Engineer: The target is the molybdopterin synthase sulfur carrier subunit from Thermoprotei.

Target sequence: MKITILFFATLRDKFGKEKTVKLNRNSTRLIEVISKVDGLKEEIVEGGSIKKMYKILVNGINVEFLDKLDTLVRDGDEICIFPPAGGG

Starting nanobody, numbered sequentially: QVQLQESGGGLVQAGGSLRLSCAASGTISSSNYMGWYRQAPGKERELVAGINSRGRERYADSVKGRFTISRDNAKNTVYLQMNSLKPEDTAVYYCAVNIISETEFPILLSYWGQGTQVTVSS

Here is the predicted structure of the unmutated complex.
Amino acid sequence: MKITILFFATLRDKFGKEKTVKLNRNSTRLIEVISKVDGLKEEIVEGGSIKKMYKILVNGINVEFLDKLDTLVRDGDEICIFPPAGGG
Amino acid sequence: QVQLQESGGGLVQAGGSLRLSCAASGTISSSNYMGWYRQAPGKERELVAGINSRGRERYADSVKGRFTISRDNAKNTVYLQMNSLKPEDTAVYYCAVNIISETEFPILLSYWGQGTQVTVSS
């Protein structure tokens, strides 16, 4: 499967605008996708949880309304990551 | 600013159907997501269904096969067709829109409707 991660605000300085993660399986947990991008887990995860004030969307849905880091993602899913920035 | 107007809520007997609509007014970027959430008394707000600007849909497990989300991009309107309604579907239903601002420093902007009551009697 192929997952696209879009980065916003100051995360672009560290990770660029976009990363593609390719995995040889049909679905996986969000945390597994995050772990494939160097430095990303350390940036957005603390103690097994998403760091406060970070927002992660899977196909536009905030993962706080899903299973957080255990959210299942599938081929063609789009992940958006926003750092703490006081957005609306 | 974006304003959301929900319609279509009401009282319906179990097994019945309702169609919710949410029209978004104001300036909306092409990079947006529209969704329906619900909150029953004493419970946390939960996702019902969402659809992104490319038409990719996601549903809560509790509503799969019964509810269908759709959108009309020309009208900036999202719909929720609710079939085979159950008393457990009783809640206030909220429309939400997530947009990425079109500034040089893109941020996430989230807008919520005021909610529409759906009540399913047995």

Analyst: All structures and binding outcomes here are computed predictions, with nothing measured experimentally.

Engineer: The binder's Leu108, in CDR3, rests on target Leu57 and Phe82. Will L108H let it engage more strongly?

Analyst: No, less strongly in the prediction. Histidine keeps both contacts and hydrogen-bonds to target Lys55, but its polar ring probably suits this hydrophobic patch less well.

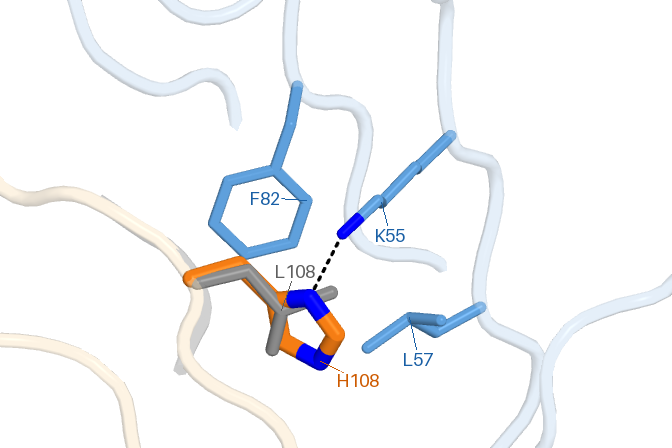
L108H beside target Lys55, Leu57 and Phe82, with the old side chain gray, the new one orange and target residues blue. Only one of the repeated predictions is pictured each time, with dashes for its possible hydrogen bonds; the discussion ignores those that don't recur across predictions.

Engineer: Would binding be better or worse after N32L, where CDR1's Asn32 has no lasting target contact?

Analyst: Neither, it is predicted to be similar. Leucine finds no partner either.

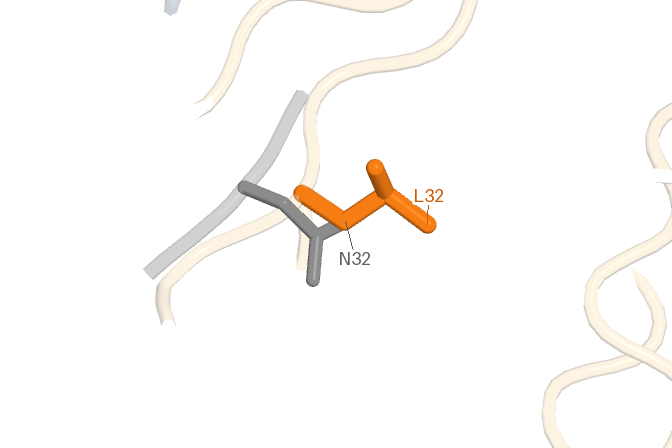
N32L, with no target residue near enough to draw.

Engineer: In CDR3, Phe105 has no steady partner and Pro106 touches target Phe8. Is F105D with P106I favourable?

Analyst: Neutral, as modelled, so the starting design stays. Asp105 remains free, and Ile106 preserves the nonpolar contact with target Phe8.

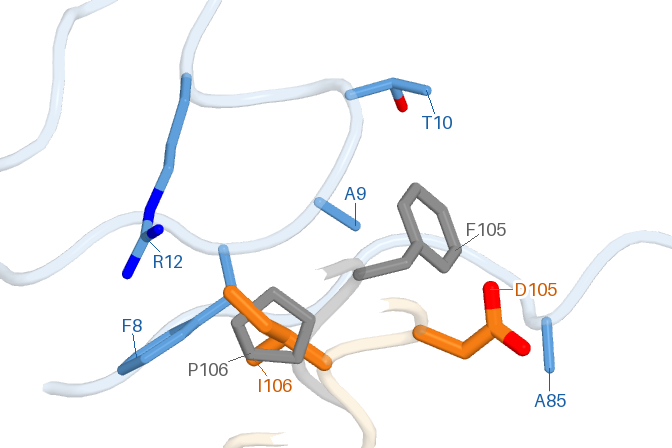
F105D and P106I near target Phe8, Ala9 and Arg12.

Engineer: Binder Tyr33 lies against target Asn59 and Gly60, while Ile107 grazes target Phe82. Does binding get worse or better with Y33V and I107Y?

Analyst: Better, the prediction says, and this candidate becomes the running best. Val33 keeps only target Gly60, but Tyr107 covers target Phe8, Ala9 and Phe82. Binder Ile100 gains target Leu57, and binder Glu102 gains target Phe8 and Arg12. Aromatic packing plausibly helps, though the two mutations arrive together.

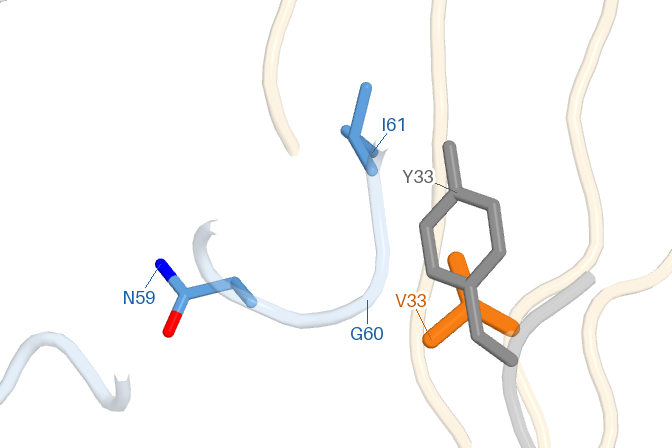
Y33V beside target Asn59, Gly60 and Ile61.

Engineer: CDR2's Arg58 touches target Ile61 and Leu66, hydrogen-bonds to the Leu72 backbone and forms a salt bridge with Asp77. Predict the effect of R58Y on complex formation.

Analyst: It is predicted to be favoured, so R58Y joins the running best. Tyrosine gives up those polar links and lies on target Asn59 and Ile61. The framework gains a salt bridge from Glu44 to target Lys68 and a backbone hydrogen bond from Leu47 to target Phe65, suggesting that the binder seats better.

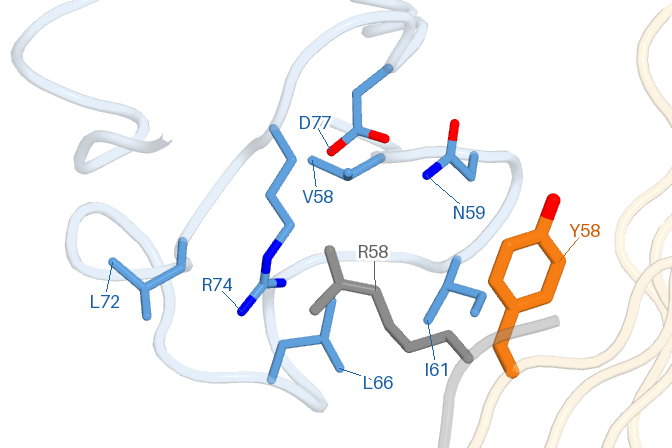
R58Y among target Asn59, Ile61, Leu66 and Asp77.

Engineer: Binder Asn32 still lacks a steady contact. Will N32L strengthen engagement in this background?

Analyst: No, it is expected to weaken it. Leucine again has no partner, yet those two framework links disappear. The effect seems indirect, and local contacts don't explain it.

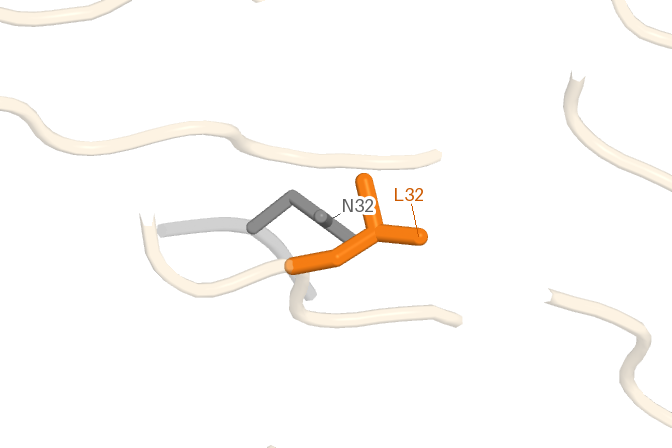
N32L, with no target residue within drawing range.

Engineer: Binder Val33 touches target Gly60, and Tyr107 covers target Phe8, Ala9 and Phe82. Would binding be better or worse after V33H with Y107K?

Analyst: Neither, by prediction, so the running best stands. The pose shifts, His33 adds target Ile61, and Lys107 only brushes target Phe82 and Gly88. A gain at one position may offset a loss at the other.

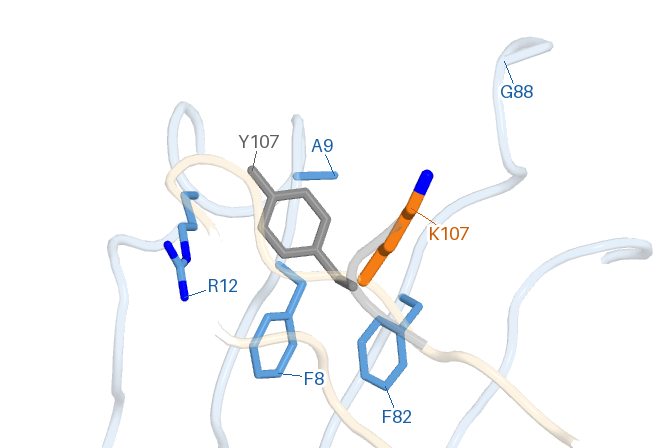
Y107K near target Phe8, Ala9, Phe82 and Gly88.

Engineer: Binder Phe105 skims target Gly86 and Gly88, and Tyr107 holds its aromatic patch. Is F105Q with Y107F favourable?

Analyst: No, it is computed to be strongly unfavourable. Gln105 has no stable contact, Phe107 hardly reaches target Phe82, and binder Asn98 and Ile100 leave target Leu57. The tyrosine hydroxyl might help position the loop, but this pair cannot separate the two mutations.

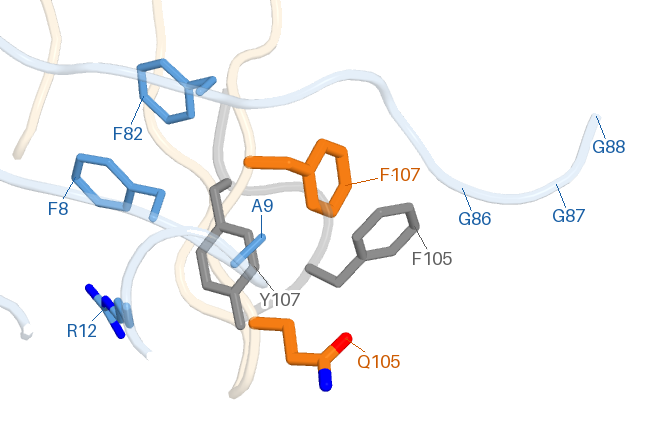
F105Q and Y107F near target Phe8, Phe82, Gly86 and Gly88.

Engineer: Binder Glu102 touches target Phe8 and bonds through its backbone to target Arg12. Binder Leu108 meets target Lys55, Leu57 and Phe82. Does E102Q with L108V make binding worse or better?

Analyst: Much worse, as predicted. Gln102 retains both contacts, whereas Val108 loses target Leu57. The shorter side chain is the likelier culprit, although neither mutation is tested alone.

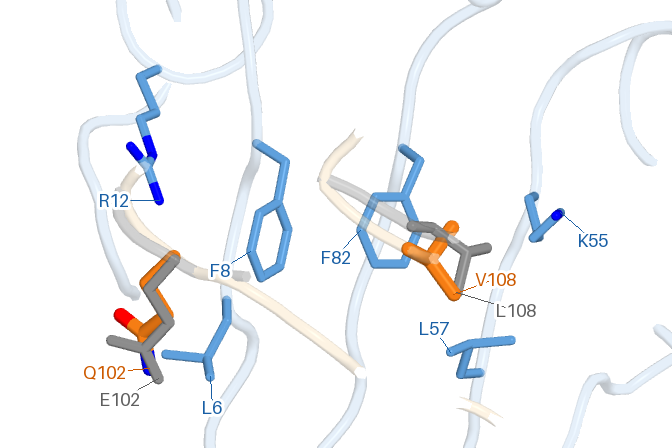
E102Q and L108V with target Phe8, Arg12, Lys55, Leu57 and Phe82.

Engineer: Predict what Y107V alone does to complex formation, removing the ring that sits on target Phe8, Ala9 and Phe82.

Analyst: It is predicted to be heavily disfavoured. Valine just grazes target Phe82, while binder Ile100 loses target Leu57 and binder Glu102 loses target Phe8. Tyrosine appears both to fill the patch and to brace its CDR3 neighbours.

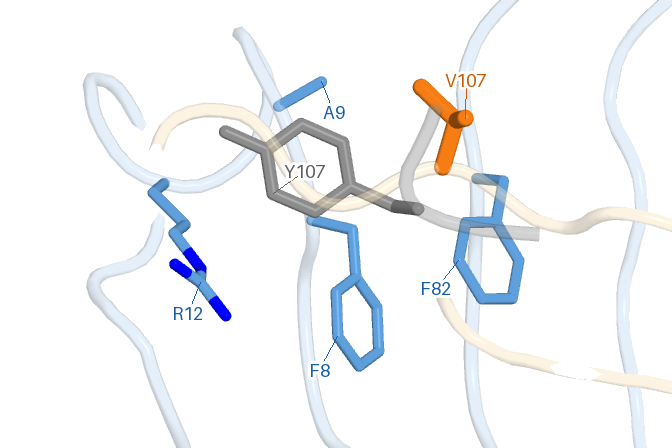
Y107V beside target Phe8, Ala9, Arg12 and Phe82.

Engineer: Binder Val33 meets target Gly60, and Glu102 meets target Phe8 and Arg12. Will V33S with E102W give stronger engagement?

Analyst: No, weaker in the model. Ser33 adds a hydrogen bond to the target's Gly60 backbone, while Trp102 keeps target Phe8 but loses the Arg12 bond. Framework contacts also drop away, and the new bond apparently cannot compensate.

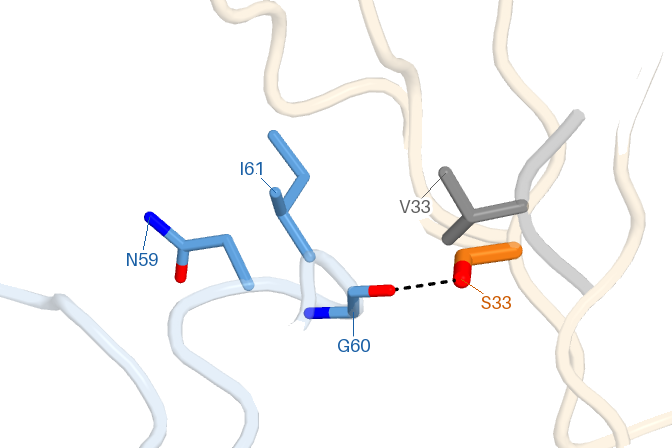
V33S beside target Asn59, Gly60 and Ile61.

Engineer: Would binding be better or worse after V33F, replacing that same valine against target Gly60?

Analyst: Better, by prediction, making this candidate the running best. Phenylalanine spans target Gly60 and Ile61, and binder Asn52 and Arg56 bond to the backbones of target Asn59 and Asp75. Broader nonpolar packing and these CDR2 bonds probably outweigh the framework links lost at target Phe65 and Lys68.

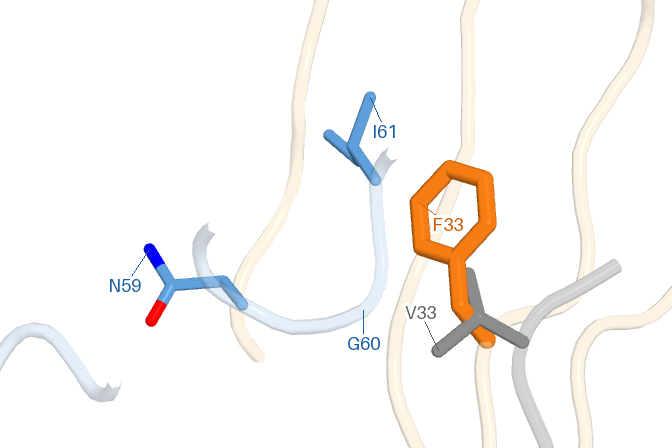
V33F beside target Asn59, Gly60 and Ile61.

Engineer: Binder Pro106 now has no consistent target contact. Is P106G favourable?

Analyst: No, it is predicted to be unfavourable. Glycine brushes target Phe8, Ala9 and Phe82, and binder Phe105 gains a backbone bond to Ala9, but both new CDR2 bonds vanish. Since isoleucine is tolerated here in an earlier pair, glycine's flexibility may be the problem.

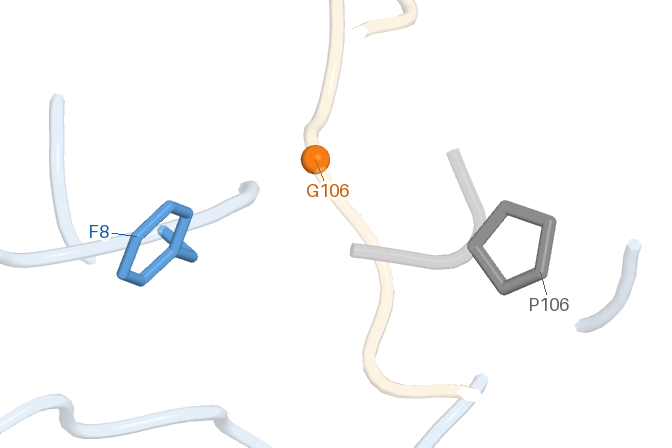
P106G near target Phe8, with the old binder laid onto the new pose.

Engineer: CDR1's Ile28 makes no steady contact. Does binding get worse or better with I28L?

Analyst: Most likely neither, the model suggests. Leucine is chemically similar and also stays off the target, so Ile28 remains.

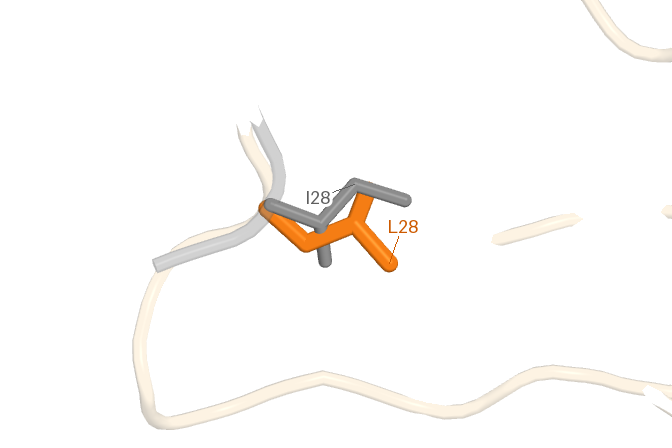
I28L, with no target residue close enough to show.

Engineer: Binder Arg56 bonds to the target's Asp75 backbone and pairs with its Asp77. Predict the outcome of R56K.

Analyst: It is predicted to leave complex formation unaffected, and is not carried forward. Lysine trades the backbone bond for contact with target Asn59 but keeps the salt bridge, so positive charge may be enough.

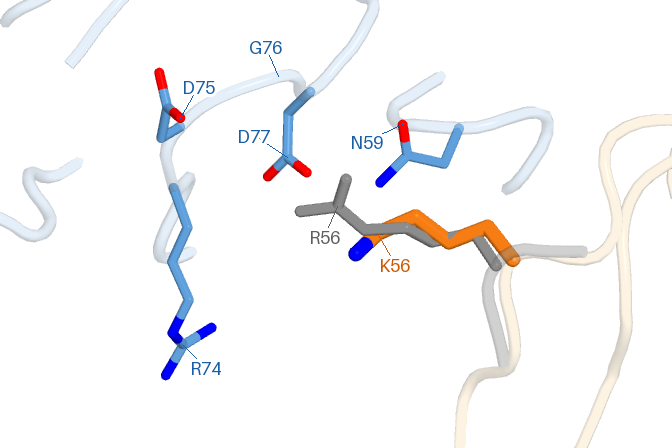
R56K near target Asn59, Asp75 and Asp77.

Engineer: CDR3's Asn98 hydrogen-bonds to the backbone of target Gly60. Will N98H engage the target more strongly?

Analyst: No, less strongly, as computed. Histidine loses the bond and only skims Gly60, and binder Trp112 leaves target Phe65. The ring probably cannot reproduce the compact amide's geometry.

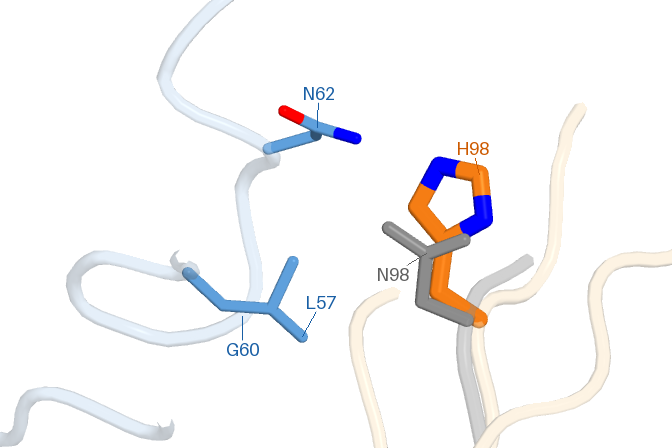
N98H beside target Leu57, Gly60 and Asn62.

Engineer: Would binding be better or worse after Y107D, replacing the tyrosine on target Phe8, Ala9 and Phe82?

Analyst: Worse, according to the prediction. Aspartate makes glancing contact with target Phe82 and Ala85, and binder Glu102 loses both partners. A short, charged side chain seems poorly matched to this nonpolar surface.

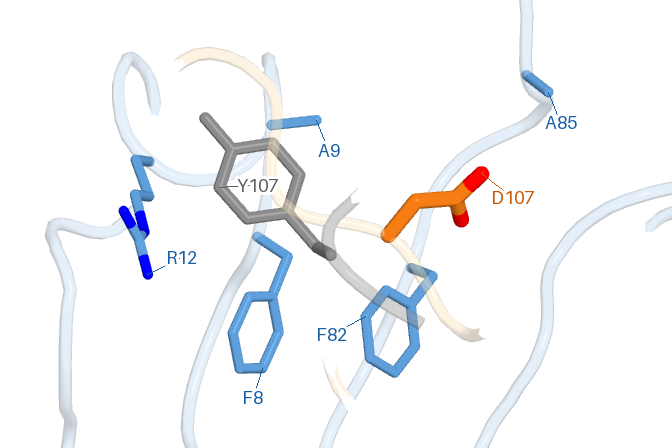
Y107D near target Phe8, Ala9, Phe82 and Ala85.

Engineer: Binder Ile100 nestles against target Phe8, Leu57 and Phe82, while Pro106 has no steady partner. Is I100L with P106G favourable?

Analyst: No, unfavourable in the model. Leu100 loses target Leu57, and Gly106 only brushes target Phe8, Ala9 and Arg12. P106G already does worse alone, so leucine's share is uncertain.

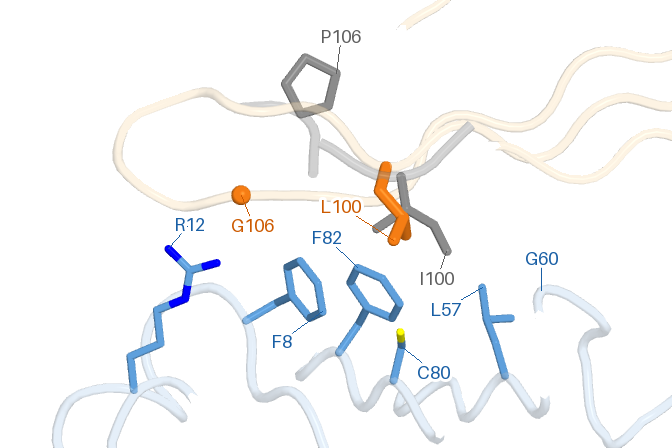
I100L and P106G with target Phe8, Arg12, Leu57 and Phe82.

Engineer: Does binding get worse or better with N98Y, replacing the amide bonded to target Gly60?

Analyst: It is expected to get far worse. Tyrosine loses that bond and makes only faint contact with target Leu57, Gly60, Asn62 and Phe65. As with histidine, bulk seems no substitute for a well-placed hydrogen bond.

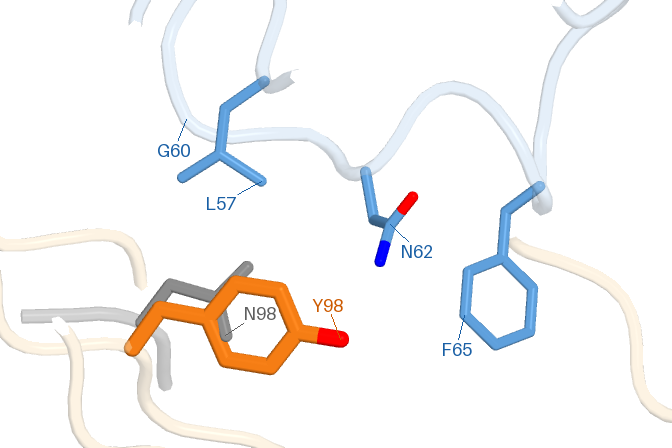
N98Y among target Leu57, Gly60, Asn62 and Phe65.

Engineer: Which candidate is best overall?

Analyst: The one carrying Y33F, R58Y and I107Y relative to the start. It is predicted to bind far better, with a confidently modelled interface.

Final sequence: QVQLQESGGGLVQAGGSLRLSCAASGTISSSNFMGWYRQAPGKERELVAGINSRGREYYADSVKGRFTISRDNAKNTVYLQMNSLKPEDTAVYYCAVNIISETEFPYLLSYWGQGTQVTVSS

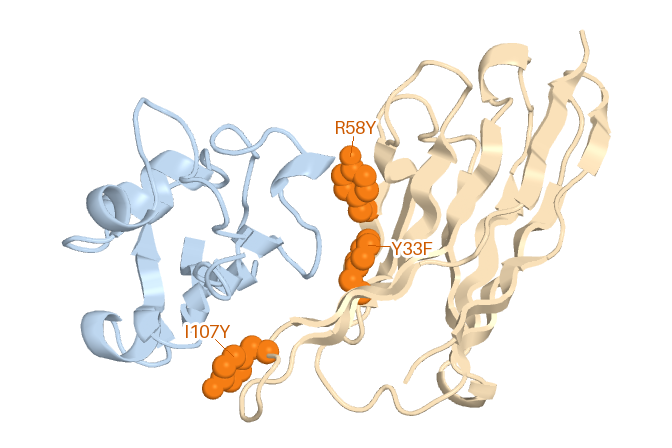
The whole final complex, with the target pale blue, the binder pale orange and side chains that differ from the start as orange spheres.

Engineer: What does this target want from a binder?

Analyst: The predictions favour hydrophobic cover over target Phe8, Leu57 and Phe82, supplied by binder Ile100, Tyr107 and Leu108. They also favour aromatic rings at binder positions 33 and 58 around target Ile61, while framework Tyr37 and Trp112 meet target Phe65. The polar anchors are a compact amide at binder position 98 for the target's Gly60 backbone, the binder's Glu102 backbone for target Arg12, and a positive charge at position 56 for target Asp77.

In the binder, the predictions argue against rings at 98, glycine at 106, small or acidic residues at 107, and histidine or probably a shorter side chain at 108. A new hydrogen bond is not enough in itself, so each mutation is best judged alongside the contacts it costs elsewhere.